# Antibody Fv design against a Sporomusaceae acyl carrier protein

A tryptophan on a helix, with acidic residues on one side and a serine-rich stretch on the other, marked the site on this Sporomusaceae acyl carrier protein. All structures and outcomes described here were predicted by a structural model and have not been verified by experiment.

Target: MDVNEIEKVIRGILAERVPGLKAEDIAPQAELSSLGLDSLAFSWVLADMEEAFDIVMQGSDILHLKTLAAAVEYVAKRLQKA

Starting Fv: VH: QVQLVESGGGLIQPGGSLRLSCAVSGFKIHRRPQTWVRQAPGKGLEWVSVISRGGSTTYADSVVGRFTISRDNSKNTLYLQMNSLRAEDTAVYYCASAGFFSGFLLLIFYWGQGTLVTVSS VL: DIQMTQSPSTLSASVGDRVTITCRASQSIDTNLAWYQQKPGKAPKLLIYDASSLESGVPSRFSGSGSGTEFTLTISSLQPDDFATYYCQQSDEDQRITFGQGTKVDIK

In silico complex, binder last:
Amino acid sequence: MDVNEIEKVIRGILAERVPGLKAEDIAPQAELSSLGLDSLAFSWVLADMEEAFDIVMQGSDILHLKTLAAAVEYVAKRLQKA
Amino acid sequence: QVQLVESGGGLIQPGGSLRLSCAVSGFKIHRRPQTWVRQAPGKGLEWVSVISRGGSTTYADSVVGRFTISRDNSKNTLYLQMNSLRAEDTAVYYCASAGFFSGFLLLIFYWGQGTLVTVSS
Amino acid sequence: DIQMTQSPSTLSASVGDRVTITCRASQSIDTNLAWYQQKPGKAPKLLIYDASSLESGVPSRFSGSGSGTEFTLTISSLQPDDFATYYCQQSDEDQRITFGQGTKVDIK
Repeated sequence: MDVNEIEKVIRGILAERVPGLKAEDIAPQAELSSLGLDSLAFSWVLADMEEAFDIVMQGSDILHLKTLAAAVEYVAKRLQKA
Repeated sequence: QVQLVESGGGLIQPGGSLRLSCAVSGFKIHRRPQTWVRQAPGKGLEWVSVISRGGSTTYADSVVGRFTISRDNSKNTLYLQMNSLRAEDTAVYYCASAGFFSGFLLLIFYWGQGTLVTVSS
Repeated sequence: DIQMTQSPSTLSASVGDRVTITCRASQSIDTNLAWYQQKPGKAPKLLIYDASSLESGVPSRFSGSGSGTEFTLTISSLQPDDFATYYCQQSDEDQRITFGQGTKVDIK
């Protein structure tokens, strides 16, 4: 899965969990904390990402998810590992 | 609507066994860590056990070796098998669903109503 | 295991008072701390996460601060709805969860 496909999936997840947010409107460098996610919605974003990419994240992995661009990079790196 | 409903509480003698169930609706339980938290009458909250999304289990020292957390994903049900029960296990047992936020912090977002377990001669 | 010690165990306060509750961890937990409110006969409700962030729908009179080993929950002007028991909570890398013993806020 290339980074453009990963980004498209993550944008969809974020838009679904934030009322009124359009996937195309998310700036790659904007902090995810500024998108109107409360802690519950954010925890569902993590669960949705785990399901979509078939990965299991640990609490320490969440430090990588500051921005959309960082989340895409994190997932790309995870999918390269055996 | 998310709903967690505990059942299986009751009166049991010391040394006995009891299994608590928690029926979850509104999401599939394997998608979140599931936990049991108990509260003795008039006392504070005490964490009992957690099962992670990946199925790993962790127990409080007070119950390890006696209690077993498990889930049945096809029934969307969490369980707590309690063996070798003691008077100090008397409490309301809450089923709860958690999620990660930052670092190692698990936040407990959804709670059941609780089921009372009384361990008494 | 990480121990969480709350103080005071009980306090009496009047409507309008500023209330401060402290929670101390036996080792550094960075900002990995949550606060819960529990009313009699009810399950706990999340108030504060990540030491200082308000959960959605929590009144702005609630605030949290601290990092490392010492944390504070403050109610700037106590309201009738705030008489409850408050718990701090942490979790470690093994997903072990620890609550403080609780602080009961009673009407004076």

Numbering is sequential along each chain. Each step was made on the current lead and compared with it, beginning with the starting Fv.

## CDR-H1 and CDR-H3 along the tryptophan helix

Step 1, VH F100→I, replaced a CDR-H3 ring that lay against target G59 and I62. Predicted affinity was essentially unchanged, and the lead stayed as it was. Isoleucine kept only the I62 contact, suggesting that this patch tolerated a smaller hydrophobic group.

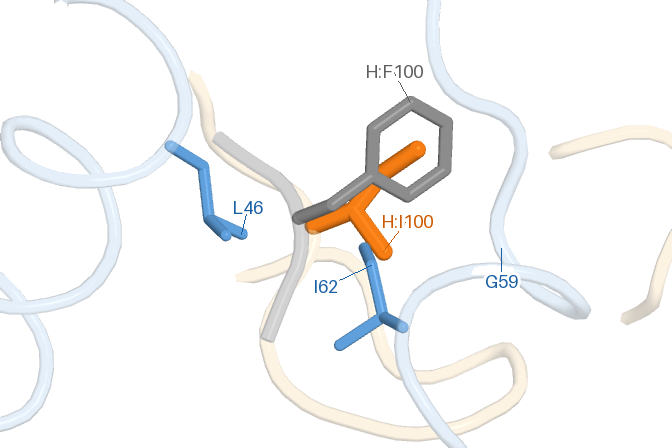
VH F100→I beside target L46, G59 and I62, with the old side chain gray, the new one orange and target residues blue. The close-ups each come from a single predicted structure, whose polar contacts are dashed; a bond that most other predictions lack is treated as absent in the text.

Step 2 combined VH F27→M, R31→L and S102→H. F27 and R31 had both rested on target W44, the tryptophan. R31 also formed salt bridges to target D48 and E51, despite the like charge of target R17 nearby, while S102 grazed target I62 and L63. The set was computed to be unfavorable. M27 and L31 still met W44, L31 touched E51 and H102 reached L63, but the salt bridges were gone, a plausible cost.

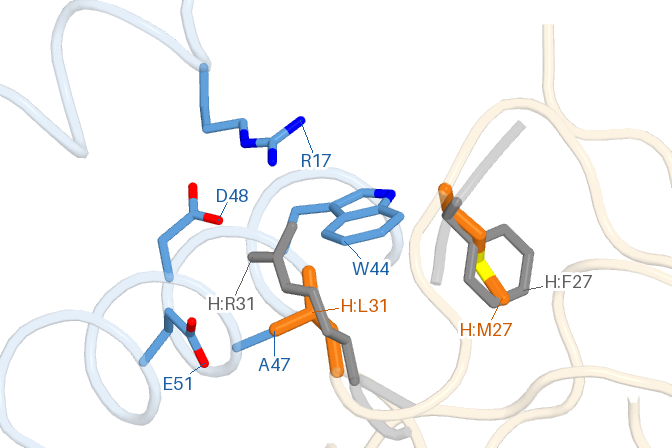
VH R31→L and F27→M near target R17, W44, D48 and E51.

Step 3 made VH F27→Y, S102→E and Y110→T. Besides the first two positions, it altered a tyrosine that leaned on target L40 and hydrogen-bonded to W44. By the model, this variant was far less likely to bind. No reliable pose emerged, so blame could not be assigned, although threonine probably lacked the reach to span L40 and W44.

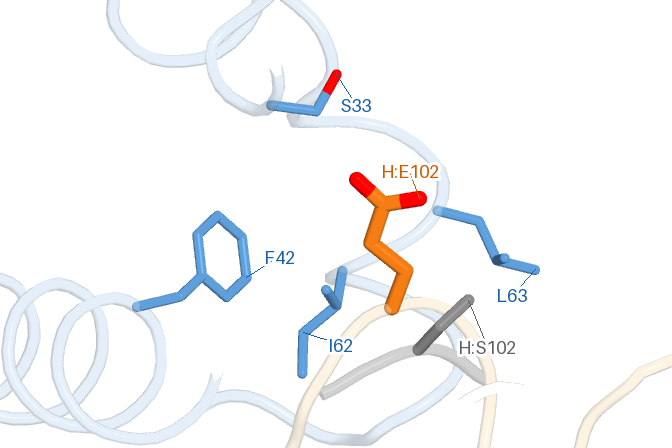
VH S102→E with target S33, F42, I62 and L63.

Step 4 brought together VH R31→K, VH R32→Y and VL S56→R. R31 had held the acidic pair, R32 had hydrogen-bonded to target S43 and touched W44, and S56 had sat against target D38. Affinity was expected to drop sharply. The model could not place the Fv with confidence, so preserving the charge at VH 31 had not sufficed in this combination.

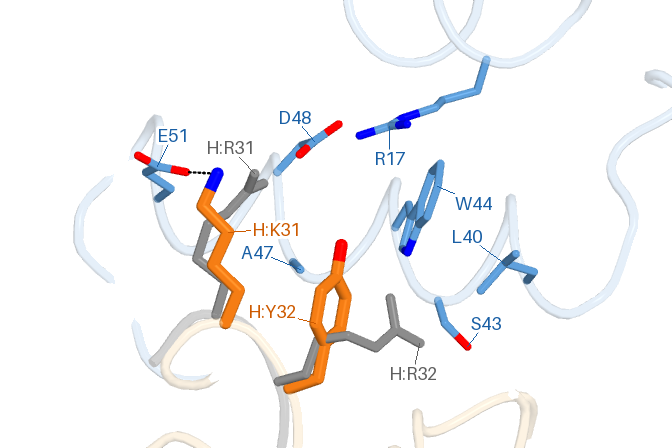
VH R31→K and R32→Y with target S43, W44, D48 and E51.

## The CDR-H3 tip and the rim of the site

Step 5, VH F104→G, removed a ring that only brushed target S60. It was computed to be favorable and became the current lead. Glycine made only faint contact with target G59 and I62, so the benefit may have come from letting the loop settle with less bulk and more backbone freedom.

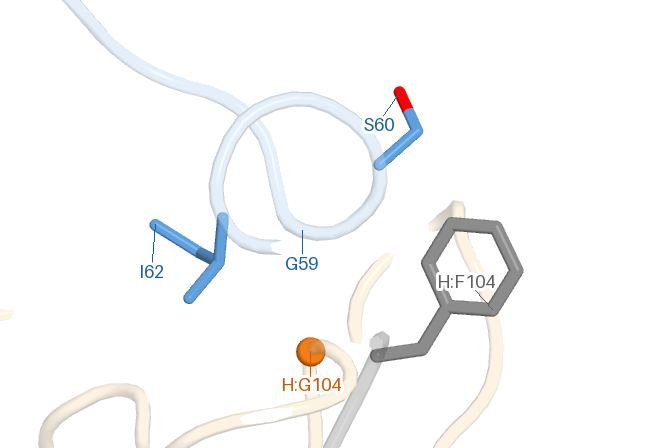
VH F104→G near target G59, S60 and I62.

In step 6, VL Y49→W enlarged a framework residue resting on target S39. The mutation was expected to reduce affinity. Tryptophan kept that contact, which left the loss unexplained, though the larger ring may have fitted poorly.

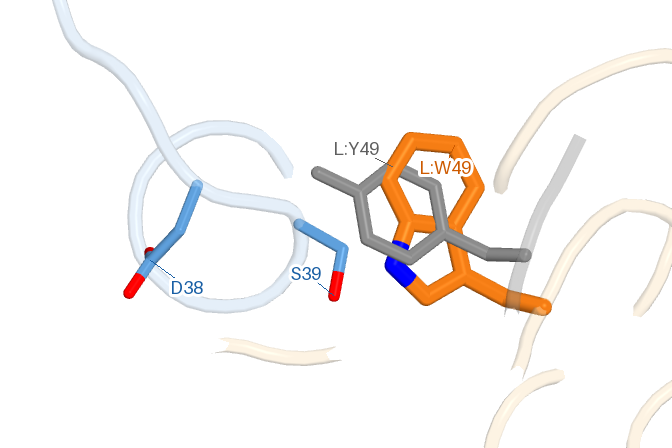
VL Y49→W beside target D38 and S39.

Step 7 comprised VH R53→K, VH G99→V and VL E55→D. R53 had a salt bridge to target E50, G99 skimmed target S43, and E55 hydrogen-bonded to target S39. Together they were computed to be strongly unfavorable, and no dependable pose remained. Valine might have crowded the target helix, or lysine paired less well with E50.

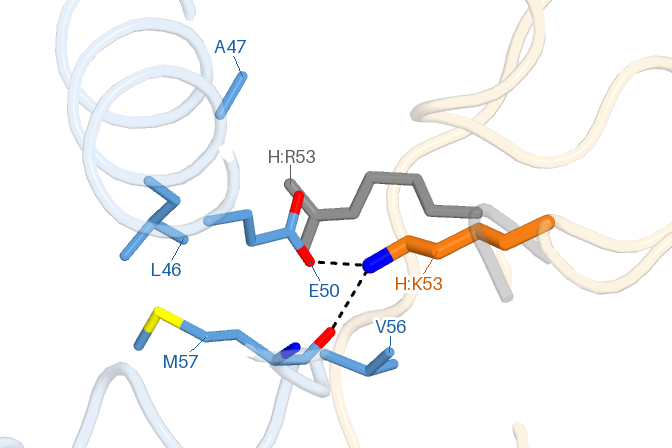
VH R53→K with target A47, E50, V56 and M57.

Step 8, VH G103→S, changed a residue at the fringe of target I62 and L63. The model found binding about as likely as before, and the lead was retained. Serine just reached L63, and VH F101 picked up target S33, apparently to little effect.

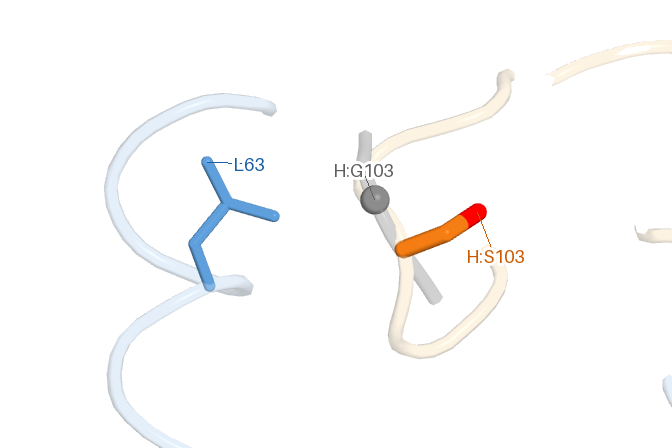
VH G103→S next to target L63.

## The helix from S39 to E51 and the loops behind the interface

Step 9 joined VH R31→V, VH Y110→I and VL E55→H, replacing the partners of target D48 and E51, of L40 and W44, and of S39, respectively. A large loss of affinity was expected. The pose was too uncertain to interpret, but valine and isoleucine could not have supplied the original salt bridges and side-chain hydrogen bond.

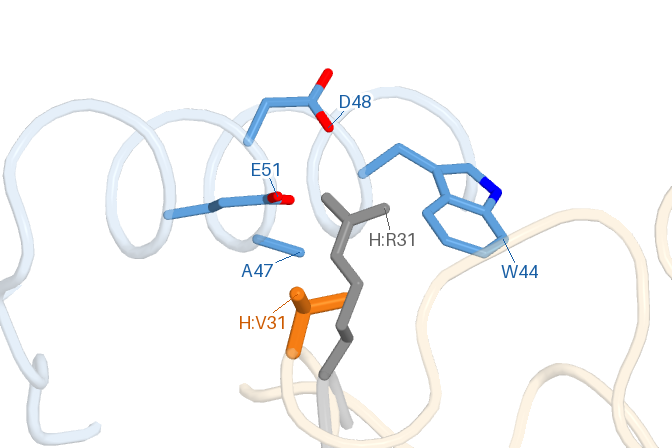
VH R31→V with target W44, A47, D48 and E51.

Step 10 introduced VH R32→L, G103→D and F109→H. R32 had contacted target S43 and W44, G103 had bordered I62 and L63, and F109 had covered S39, L40 and S43. This variant was more likely to bind, by the model, and took over as the current lead.

L32 kept W44 but gave up the S43 hydrogen bond. H109 formed one while still touching S39 and L40, and the VH F100 backbone also bonded to S43. D103 lay loosely by target L63 and K66. VL E55 gained a bond to the S39 backbone but came close to the like-charged target D38. Histidine plausibly suited this partly polar surface, although no mutation was isolated.

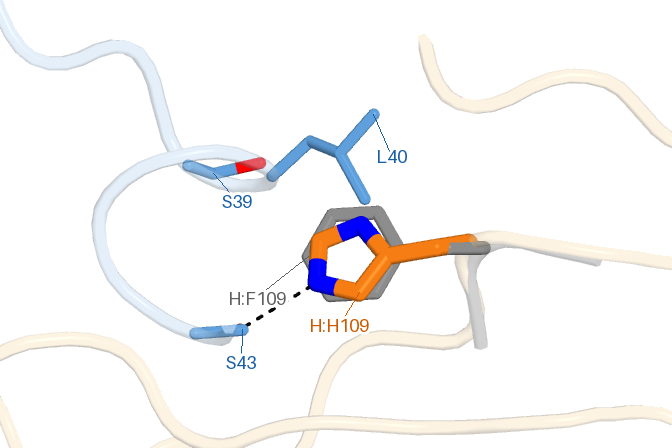
VH F109→H over target S39, L40 and S43.

Step 11 made VH L105→G, VL N32→G and VL Q95→L, all at residues without steady target contact. The combination was computed to be highly unfavorable. The new residues also stayed clear of the target. VH F100 gained target L46, but VH F101 lost S39 and F42, and VH S102 lost F42, suggesting that CDR-H3 had shifted.

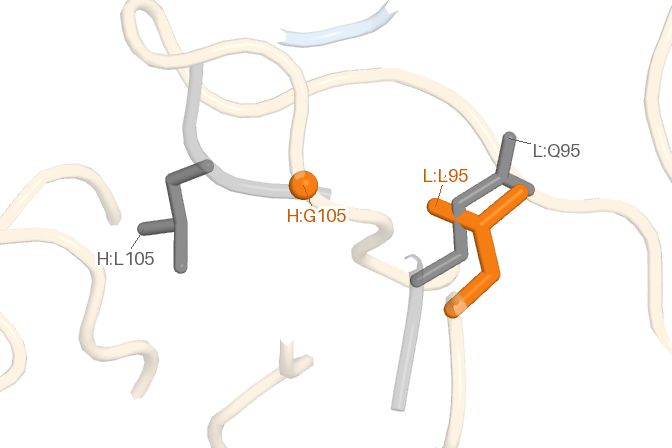
VL Q95→L and VH L105→G, with no target residue close enough to draw.

Step 12 exchanged three aromatics through VH F27→Y, F100→L and Y110→L. F27 had touched target W44, F100 had met S43, G59 and I62, and Y110 had bridged L40 and W44. Binding became much less likely, by the model, with no trustworthy pose. Since isoleucine had been tolerated at VH 100, suspicion fell more on positions 27 and 110.

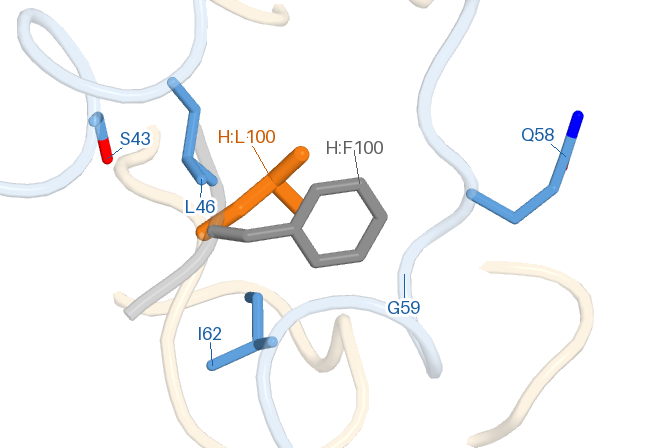
VH F100→L with target S43, Q58, G59 and I62.

Step 13 combined VL N32→G, E55→D and Q95→L. Only E55 had steadily touched the target, bonding to S39 while lying near D38. The set was expected to enhance affinity and was carried forward as the current lead.

The shorter D55 kept a hydrogen bond to S39 without the close approach to D38, probably easing repulsion. G32 and L95 remained off the target. VH H30 and R31 gained contacts with target E51 and the VH G99 backbone bonded to S43, while VL S56 lost a hydrogen bond to D38. Because each mutation had also appeared in step 7 or 11, those losses more likely arose from their VH mutations, such as L105→G.

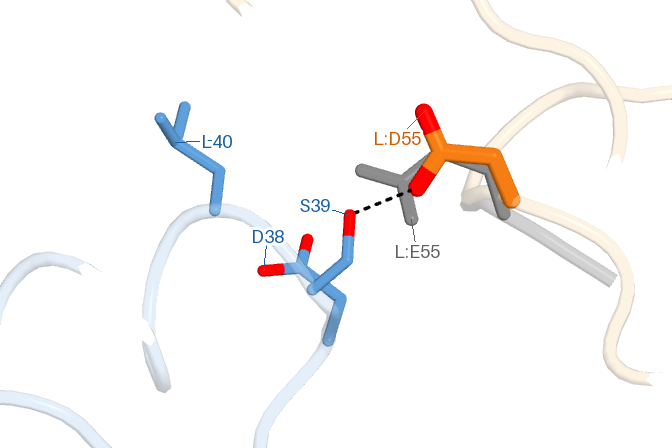
VL E55→D beside target D38, S39 and L40.

## CDR-H3 and the neighboring VH loops

Step 14, VH G104→F, restored the original ring where glycine had grazed target G59, I62 and L63. It was computed to be very unfavorable. The ring found no steady partner. Although VH D103 now pressed on L63, VH G99 lost its bond to target S43 and VH S102 lost F42 and K66. As in step 5, bulk here seemed to disturb the loop's fit.

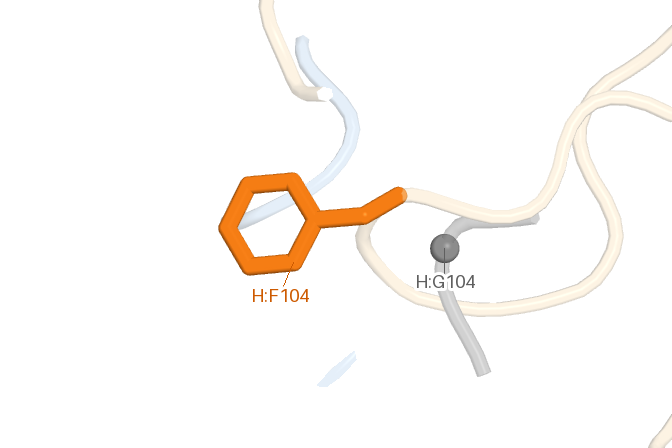
VH G104→F, with the old binder laid onto the new pose and no target residue close enough to draw.

Step 15 made VH R31→G, L32→I and Y110→F. All three residues had touched target W44, with R31 also pairing with D48 and E51, and Y110 resting on L40. The model made binding far less likely. I32 and F110 stayed on W44, but the tyrosine's hydrogen bond vanished and G31 merely brushed target A47. VH H30 and R53 also lost their bonds to target E51 and E50, so hydrophobic contact apparently could not replace the polar network.

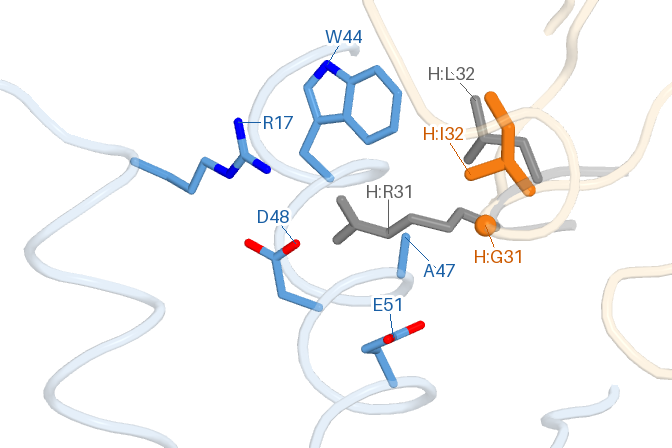
VH R31→G and L32→I near target W44, A47, D48 and E51.

In step 16, VH H109→R replaced the ring that covered target S39 and L40 and bonded to S43. This single mutation was expected to reduce affinity greatly. Arginine retained only L40, and VH R31, G99 and F100 each lost a contact. A long, charged side chain probably fitted badly where a compact ring had sat.

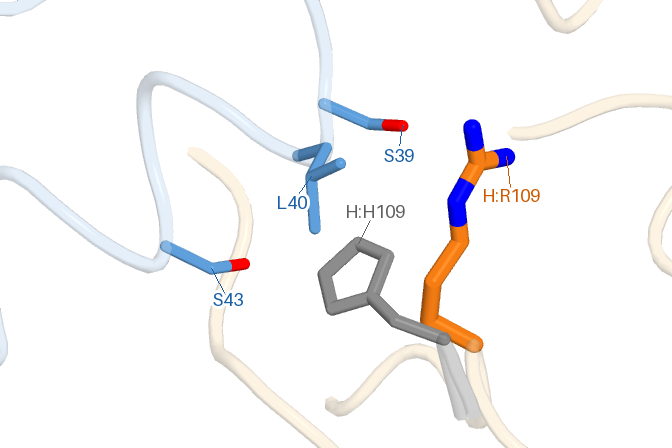
VH H109→R with target S39, L40 and S43.

Step 17 paired VH S56→K, at a position without steady target contact, with the reversions VH D103→G and H109→F. D103 had been near target L63 and K66, and H109 had bonded to S43. The computed effect was unfavorable. K56 found no partner, and G103 grazed target G59, I62 and L63. F109 covered the same surface without the hydrogen bond, and backbone bonds from VH G99 to S43 and VH S102 to K66 disappeared. These polar losses may explain the result.

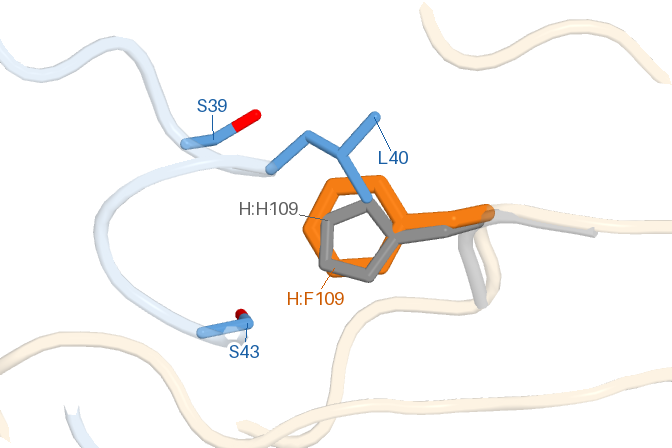
VH H109→F over target S39, L40 and S43.

Step 18, VH G54→R, added a long side chain to a CDR-H2 position that had only skimmed target V56. By the model, the variant was less likely to bind. Arginine lay against V56 and VH Y110 gained contact with W44, while VH F100 lost target Q58. The contacts offered no clear explanation, though the turn may have favored glycine.

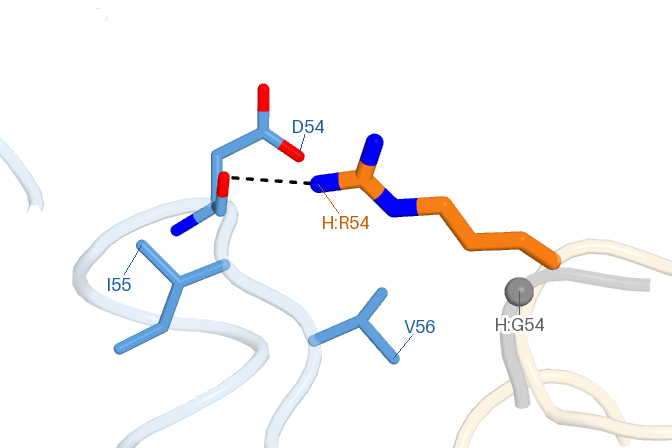
VH G54→R beside target D54, I55 and V56.

## The final design and what the target favors

The best design was the lead from step 13, carrying VH R32→L, G103→D, F104→G and F109→H with VL N32→G, E55→D and Q95→L. Its modelled interface was confident, and it was predicted to be far more likely to bind than the starting Fv.

Final Fv: VH: QVQLVESGGGLIQPGGSLRLSCAVSGFKIHRLPQTWVRQAPGKGLEWVSVISRGGSTTYADSVVGRFTISRDNSKNTLYLQMNSLRAEDTAVYYCASAGFFSDGLLLIHYWGQGTLVTVSS VL: DIQMTQSPSTLSASVGDRVTITCRASQSIDTGLAWYQQKPGKAPKLLIYDASSLDSGVPSRFSGSGSGTEFTLTISSLQPDDFATYYCQQSDEDLRITFGQGTKVDIK

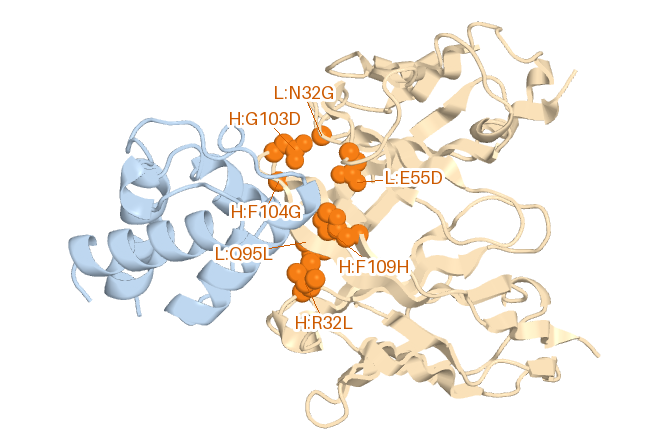
The final complex, with the target pale blue, the binder pale orange and side chains that differ from the start shown as orange spheres.

The predictions favored surrounding target W44 with VH F27, R31, L32 and a hydrogen-bonding tyrosine at VH 110. They favored arginines at VH 31 and 53 facing target D48, E50 and E51, though these positions were only varied alongside others. At target S39 and S43, the preferred partners were compact and polar: histidine at VH 109, a short acid at VL 55, and the CDR-H3 backbone. Hydrophobic side chains at VH 100 and 101 covered target I62 and F42, with phenylalanine or isoleucine acceptable at 100 and glycine preferred at 104.

The predictions argued against bulk at VH 104, arginine at VH 54 or 109, and tryptophan at VL 49. Less certainly, they also disfavored replacing VH F27, R31 or Y110, and removing the side chain of VH L105, even though it made no steady contact with the target.